# Editing a minibinder against a DUF86 domain-containing protein

The surface covered by the binder was a mostly helical patch on a DUF86 domain-containing protein from Comamonadaceae, rich in charged side chains and bordered by loops. The binder, a 64-residue miniprotein, met it with two helices. Every structure and outcome described here was computed by prediction, and none was measured.

Target sequence: MNELLEHPDELQRMHAVATPAARLRVIKQRLAGTHGETGSTRLVTVVSAVEALARSLVVHSAGRPSSTAEMRHRQFRTSGPVELVEEVLRLRGAKSGLEHFDRDAWELFEVATRYRDLIVHECTSIGPDRHPHLIAATEAVLRGLVELAGLEARPKAVG

Starting binder sequence: SRRRRRSRRMILKSLKMAYKEITKVFSRMVKSSSNGKVSESDITKFKDYVTEAEFLIKELKALQ

Here is the predicted structure of the unmutated complex.
């Protein structure tokens, strides 16, 4: 029983120290479980994936001591996905989200984050017709973060 | 301008958090000194948070 009470704090600390590459591996495993789905679960998972990767990229940005990562994680613990992606872009000298990503994809990503919050906090659904576009836009933002951070393992040998 | 104002606000919040950590460690160092010695761990922690604060000040100056 005491283990259950203390485990969330330890798990949060473990995520604070995990590298972006390590976080991405776990994210890919989670995303594989809902591949091709168009429902609320997929939307929540993909938005959460962007949020988790972006937070890790902020926490482990270049030029800062690794020993202060836990403080940075605490600072950004309650930041939303849009704010986190914008901070990644800023730290890496890129333009704003609206300029760095396809404009329509970025705007749909912003909407996706609001719907994720509603699904989670109001225990509701938003109708299946909206999910595919929101999911696709969020996946595009995720891919863009992976590319920006240089986390692609290897380009492939086609051609 | 809104992006720059948001960035400045975020950096200042980060500086405030770094300042709190520096102050906490310093207080512990002062107390430990009265009781015998200052730990190497606290000295290192102090230096690391000073480095973090310097990073944030550099970021703040870049926005100005």
């Amino acid at each position: 029983m005491n283990e259950l009470l203390e485990h969330p704090d330890e798990l949060q600390r473990m995520h604070a120290v995990a590298t972006p590459a390590a976080r991405l591996r776990v994210i890919k495993q989670r995303l594989a479980g809902t591949h091709g789905e168009t429902g609320s679960t997929r939307l929540v998972t993909v938005v959460s994936a962007v949020e988790a990767l972006a937070r890790s990229l902020v926490v482990h940005s270049a030029g800062r001591p690794s020993s202060t990562a836990e403080m940075r994680h605490r600072q950004f613990r309650t930041s939303g996905p849009v704010e986190l992606v914008e901070e990644v872009l800023r730290l890496r000298g890129a333009k704003s989200g609206l300029e760095h990503f396809d404009r329509d994809a970025w705007e749909l990503f912003e909407v996706a984050t609001r719907y994720r919050d509603l699904i989670v906090h109001e225990c509701t659904s938003i109708g299946p017709d909206r999910h595919p576009h929101l999911i696709a836009a969020t996946e595009a933002v995720l891919r863009g973060l992976v590319e920006l951070a240089g986390l692609e393992a290897r380009p492939k040998a086609v051609g | 301008s809104r992006r720059r104002r948001r960035s400045r606000r975020m950096i200042l919040k980060s500086l405030k958090m770094a300042y709190k950590e520096i102050t906490k460690v310093f207080s512990r160092m002062v107390k430990s000194s009265s009781n015998g010695k200052v730990s190497e761990s606290d000295i290192t922690k102090f230096k690391d948070y000073v480095t973090e604060a310097e990073f944030l000040i550099k970021e703040l100056k870049a926005l100005q």

The binder's first helix ran from the target's loop at A94 and S96, past R90, F76 and Q75, to M71 and R74. Its second helix lay against target residues G63 to R72 and also reached R90 and L91. Each trial edited the best design so far, called the template, and was compared with it.

## The loop contact and the middle of the first helix

Trial 1 made the edit F55L in the second helix, where the phenylalanine had rested against the target's G63, R64 and L91. The variant scored below the template. It could not be placed on the target with confidence, so any explanation was tentative, but leucine may have fitted this loop edge less well than the flat ring.

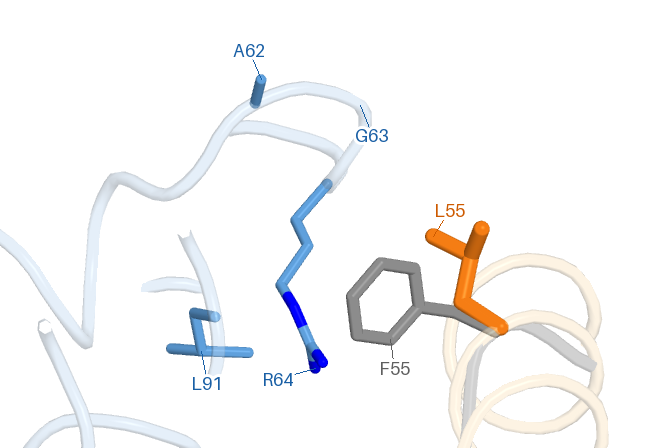
The F55L edit near target G63, R64 and L91, with the old side chain in gray, the new one in orange and the target's residues in blue. Only one of the repeated predictions is pictured each time, with dashes for its possible hydrogen bonds; only those that persist from model to model count as bonds in the text.

In trial 2, S14Y replaced a first-helix serine that had formed a hydrogen bond with the target's Q75. The result fell far below the template, and no reliable complex emerged. A serine within bonding distance of its partner lies close to the opposing surface, so there was probably too little room for a tyrosine ring.

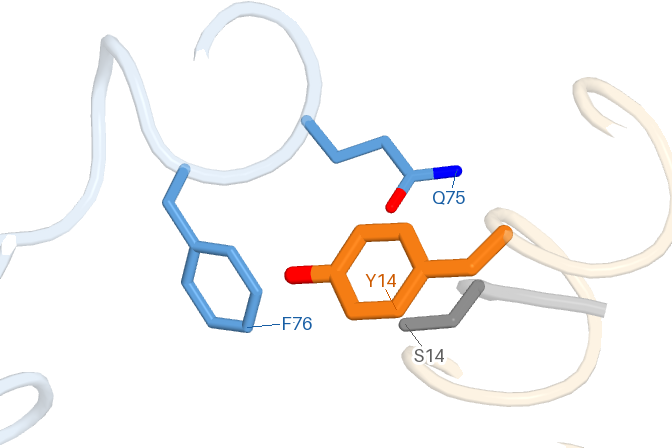
The S14Y edit beside target Q75 and F76.

Trial 3 introduced M10I, one helical turn away, where the methionine had lain against the target's F76 and E83. This design scored far above the template and took its place. The new isoleucine made a hydrogen bond to target Q75 through its backbone. Its shorter, less flexible side chain may have let the helix settle more favorably, although the contacts alone did not explain so large a gain. All later trials started from a design carrying I10.

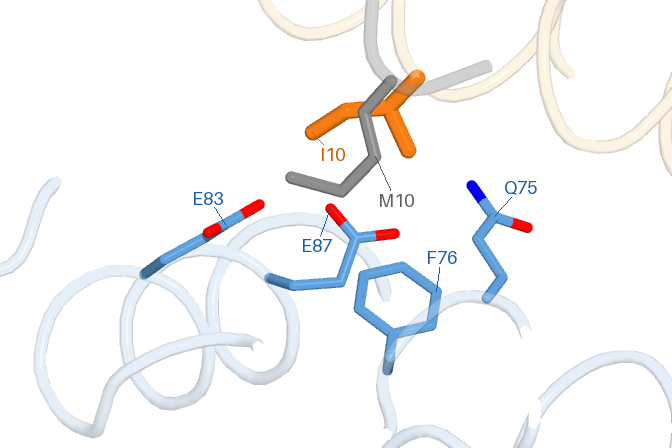
The M10I edit with target Q75, F76, E83 and E87.

## Side chains around the target's M71 and Q75

The edit in trial 4, Y49F, removed the hydroxyl from a second-helix tyrosine that had covered the target's T68 and M71. It scored below the template. Phenylalanine kept the same partners, and binder E59 even gained a salt bridge to target R64. The contacts therefore offered no clear reason for the decline, though a polar tip may have suited this site better than a bare ring.

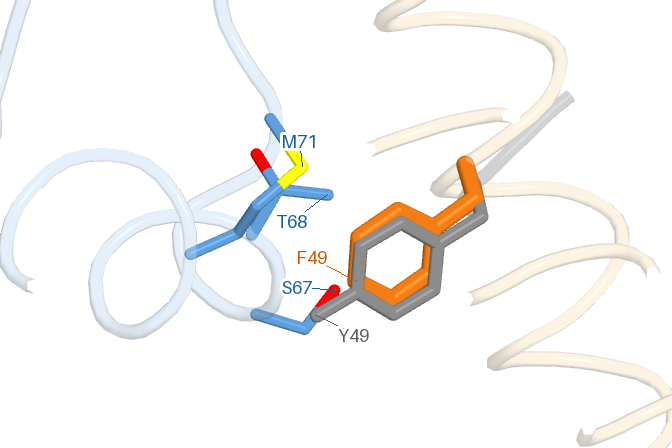
The Y49F edit next to target S67, T68 and M71.

Trial 5 tested S14L, exchanging the serine that bonded to target Q75 for a branched hydrocarbon. The variant came out far below the template. Leucine touched the target's R72 and Q75, and binder E59 gained a salt bridge to target R64, but the backbone hydrogen bond from binder I10 to Q75 disappeared. The added bulk probably displaced the helix, which would show how a residue can gain neighbors while harming the overall fit.

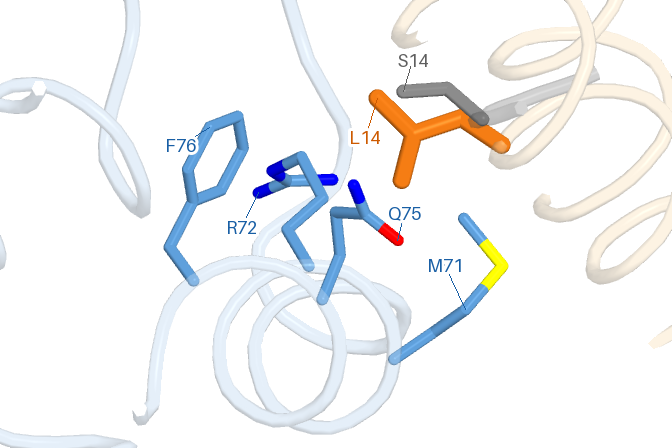
The S14L edit among target M71, R72, Q75 and F76.

## The ends of the interface

Trial 6 combined R3I, I10A and E59Q. Binder R3 had hydrogen-bonded to the backbone of target A94 and leaned on K95 and S96, I10 had made its backbone bond to Q75, and E59 had formed a salt bridge with R90. Together the edits scored far below the template. I3 only grazed target S96, A10 kept the backbone bond, and Q59 made a neutral hydrogen bond to R90 in place of the ion pair. Binder F55 also lost touch with target G63. Weaker polar contacts were a plausible cause, but no single edit could be blamed.

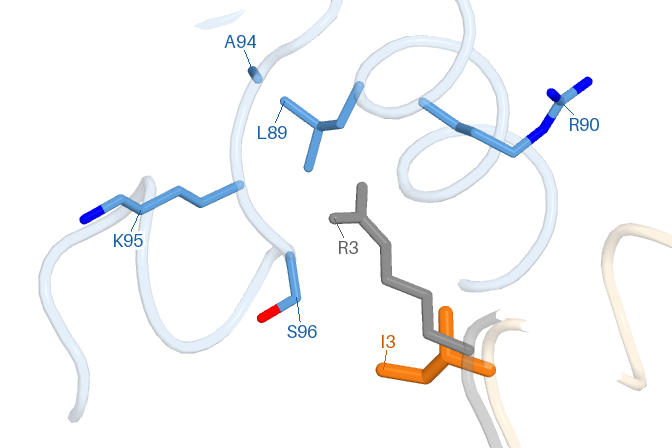
The R3I edit near target R90, A94, K95 and S96.

In trial 7, E21N changed a first-helix glutamate that had been paired with the target's R74. This put the design far below the template. Asparagine merely brushed target M71, the salt bridge was gone, and binder F55 no longer met target G63. Being shorter and uncharged, asparagine probably could not hold this end of the helix to the arginine.

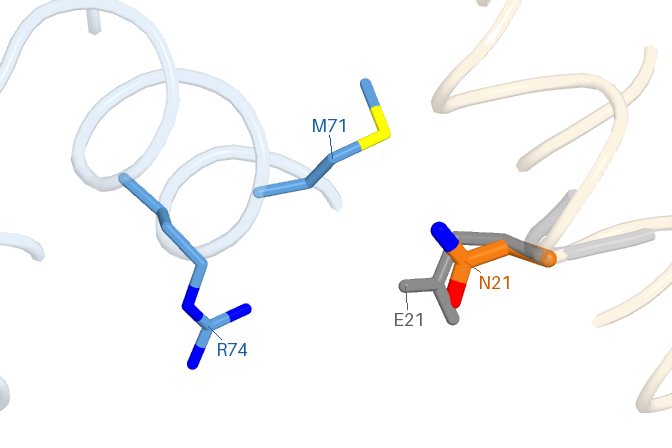
The E21N edit beside target M71 and R74.

Trial 8 made R3N alone, at the arginine that had reached the target's loop from A94 to S96. The score was far below the template's. Asparagine found no lasting partner on the target. It can donate hydrogen bonds, as arginine can, but it was apparently too short to deliver one to the backbone of A94.

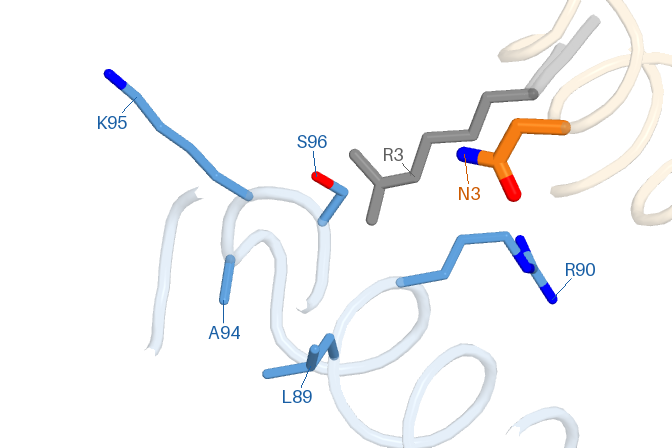
The R3N edit near target A94, K95 and S96.

R3G, R6K and F55W came together in trial 9. Binder R3 had held the target's A94 loop, R6 had lain against E83, and F55 had covered G63 and R64. The combination scored far below the template. Neither G3 nor K6 kept a stable contact, and binder I11 came away from target R90, while tryptophan retained G63 and R64 and added L91. Loosening at the start of the first helix may have outweighed anything the larger ring offered.

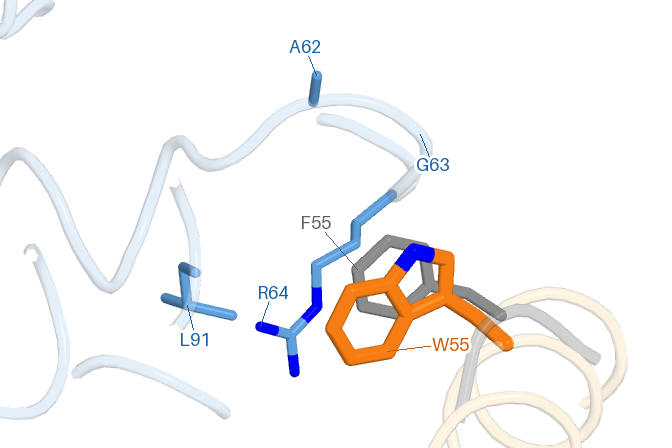
The F55W edit with target G63, R64 and L91.

## The center of the patch and its flanks

Trial 10 joined S14D, M17Q and F55L. The binder's serine had bonded to target Q75, its methionine had spread over M71, R74 and Q75, and its phenylalanine had met G63 and R64. The design landed far below the template, with no dependable binding arrangement. F55L had already been unfavorable alone on the starting design, and making positions 14 and 17 more polar may have added a cost for stripping away their water.

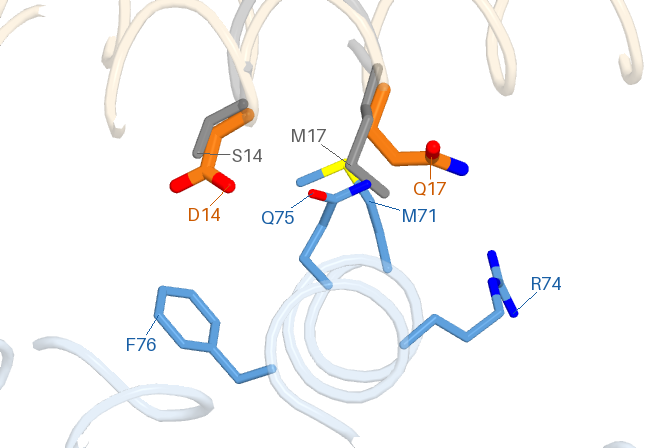
The M17Q and S14D edits near target M71, R74, Q75 and F76.

Trial 11 installed aromatic rings through M17Y, A18F and E52Y. Binder M17 and A18 had both touched target M71, with M17 also reaching R74 and Q75. Binder E52 had lain along target R64, T68 and M71, hydrogen-bonding to T68 and forming salt bridges with R64 and R72. The variant scored far below the template, and its position on the target was uncertain. So much new bulk converging on M71 probably crowded the interface.

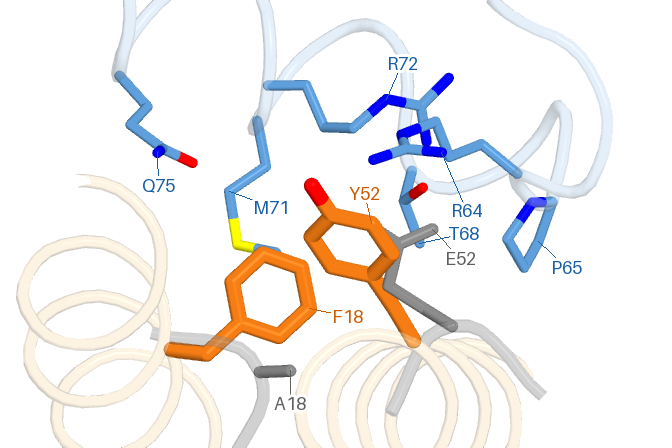
The E52Y and A18F edits around target R64, T68, M71, R72 and Q75.

In trial 12 the edits were R3K, E21A and Y49M, at binder residues that had engaged the target's A94 loop, R74, and T68 and M71, respectively. The outcome was far below the template, and no trustworthy complex was predicted. Lysine preserved the charge at position 3, but alanine could not form a salt bridge and methionine had no ring. Several separate supports may have weakened at once.

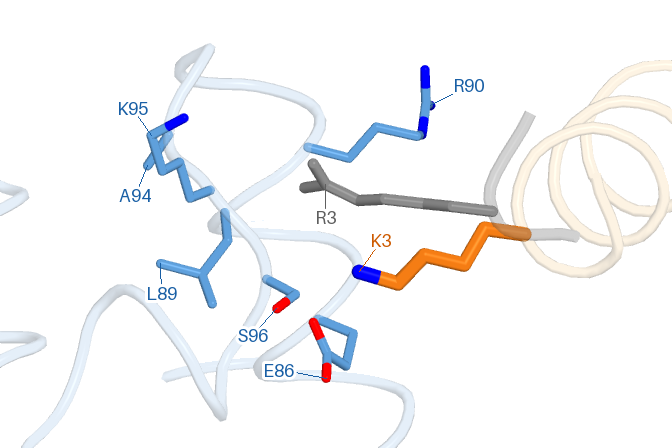
The R3K edit near target R90, A94, K95 and S96.

Trial 13 applied R6N, S14T and Y49N. Binder R6 had touched target E83, S14 had bonded to Q75, and Y49 had covered T68 and M71. These edits scored far below the template and left the placement of the binder unresolved. The asparagines were probably too short to replace the old contacts, and threonine added a branch at a seemingly tight site, but their effects could not be separated.

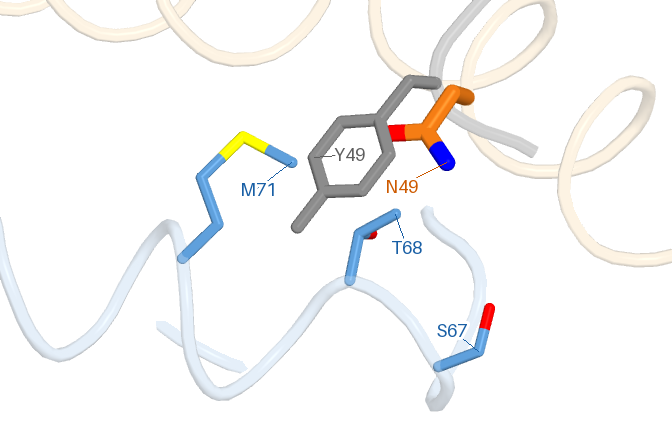
The Y49N edit beside target S67, T68 and M71.

Trial 14 made the single edit E52S, at the glutamate that had stretched across target R64, T68 and M71 and paired with R64 and R72. The serine variant finished far below the template, without a convincing docked structure. The edit removed both the charge and most of the side chain, so the trial could not tell lost salt bridges from lost surface coverage.

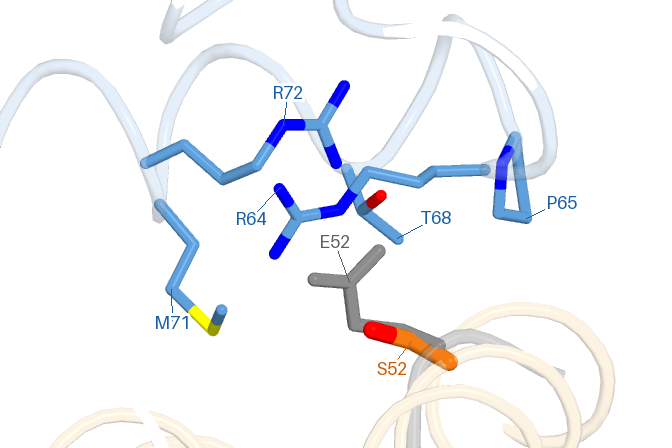
The E52S variant laid onto the template's pose, with target R64, T68, M71 and R72.

With R3M, trial 15 put a long, uncharged side chain in place of the arginine that had bonded to the backbone of target A94. It scored far below the template. Methionine made only a glancing contact with target E86. Taken with R3N, this suggested that the site needed both reach and a hydrogen-bond donor, which arginine supplies together.

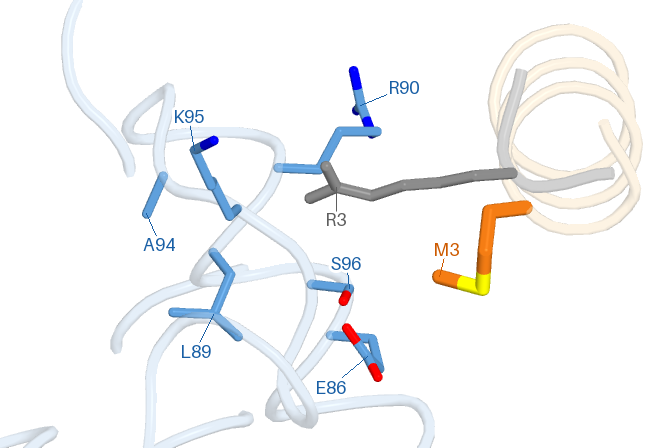
The R3M edit near target E86, A94, K95 and S96.

## The face of the second helix

In trial 16, Y49A removed the ring that had covered the target's T68 and M71. The design dropped far below the template. Alanine hardly reached T68, and although binder E52 gained contact with target R72, the first helix suffered: M17 lost target R74, A18 lost M71, and E21 lost its salt bridge to R74. The tyrosine thus seemed to help position both helices, consistent with the milder decline when phenylalanine preserved the ring.

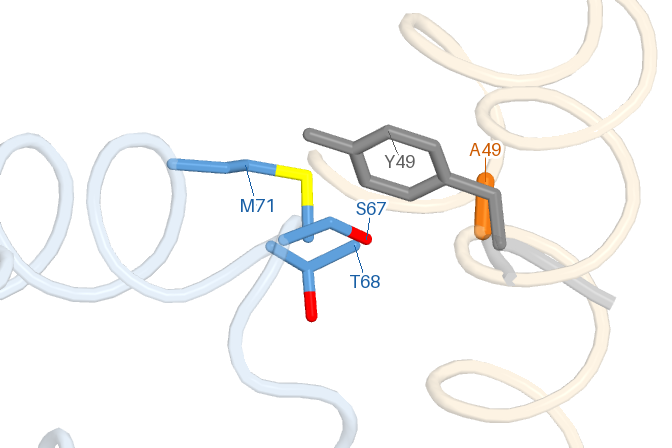
The Y49A edit next to target S67, T68 and M71.

Trial 17 combined I11Y, D48T and E52K. Binder I11 had rested on target R90, D48 had touched P65 and hydrogen-bonded to S67, and E52 had paired with R64 and R72. The score lay far below the template's, and no binding mode was well supported. A lysine between the target's arginines would be expected to meet repulsion, though the other edits may also have contributed.

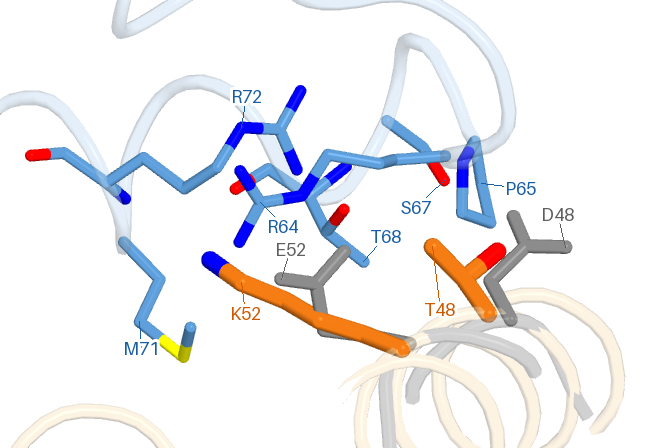
The E52K and D48T variant laid onto the template's pose, with target R64, P65, S67, T68 and R72.

Trial 18 brought A18K, D48E and E59R. Binder A18 had touched target M71, D48 had met P65 and S67, and E59 had formed a salt bridge with R90. The variant scored far below the template and had no secure placement. Both A18K and E59R added positive charge facing an arginine-rich surface, a likely burden, while the effect of lengthening D48 remained unknown.

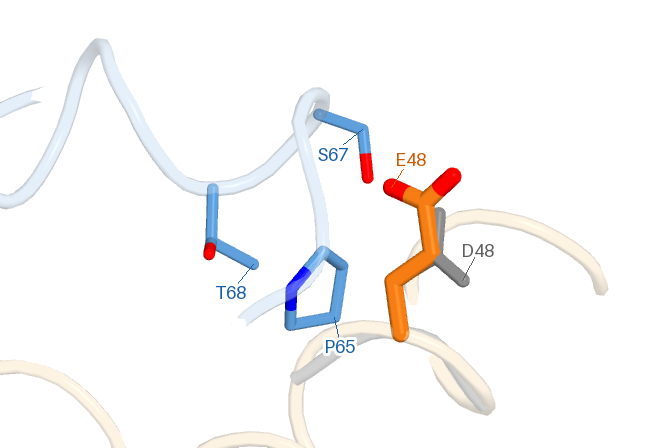
The D48E variant laid onto the template's pose, with target P65, S67 and T68.

Trial 19 grouped S14G, E52L and F55V. Binder S14 had bonded to target Q75, E52 had contacted T68 and M71 and paired with R64 and R72, and F55 had covered G63 and R64. This design scored above the template and replaced it. G14 only skimmed target M71 and Q75, L52 lay against R64, T68, M71 and R72, and V55 kept G63. Elsewhere, binder R6 gained target E86, I10 gained E83, and K13 formed a hydrogen bond to the backbone of Q75, while A18 lost M71.

Glycine may have let the first helix approach more closely, while leucine covered the nonpolar stems of the target's arginines. None of these edits was tested alone, so the gain belonged to the set. It did show that the predicted interface could do without the salt bridges at position 52 in this setting.

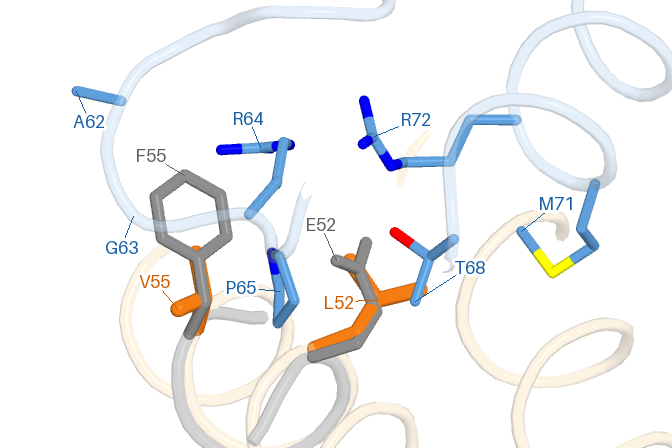
The E52L and F55V edits with target G63, R64, T68, M71 and R72.

## What the target asks of a binder

The best design came from trial 19 and carried M10I, S14G, E52L and F55V. It scored far above the starting design, and its interface was predicted with confidence.

Final binder sequence: SRRRRRSRRIILKGLKMAYKEITKVFSRMVKSSSNGKVSESDITKFKDYVTLAEVLIKELKALQ

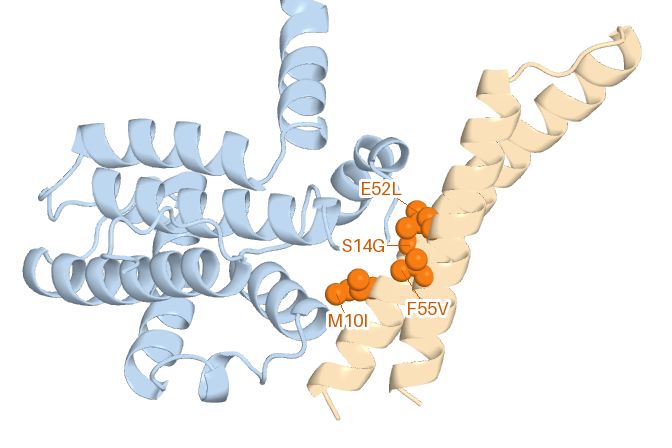
The whole final complex, with the target in pale blue, the binder in pale orange and the side chains that differ from the start as orange spheres.

On the binder's first helix, the predictions favored arginine at position 3 to reach the backbone of target A94, and glutamate at 21 to pair with R74. Between them, they favored isoleucine over methionine at 10, beside target F76, and a very small residue, serine or glycine, at 14 opposite Q75. Binder I11 and M17 supplied nonpolar contact with target R90 and M71, respectively, but were never edited alone.

On the second helix, the predictions favored tyrosine at 49 over the target's T68 and M71. Position 52 appeared to need a medium-sized side chain, either glutamate or, alongside G14 and V55, leucine. Position 55 accepted phenylalanine or, in that same combination, valine. Binder D48 kept its hydrogen bond to target S67, and E59 ended up paired with R64 and R90, though neither was tested in isolation.

The predictions disfavored bulk at 14, leucine at 55, and the loss of R3, E21 or the ring at 49. Less certainly, because the evidence came from combined edits, they argued against crowding target M71 with extra rings and against placing positive charges opposite the target's R64, R72 and R90.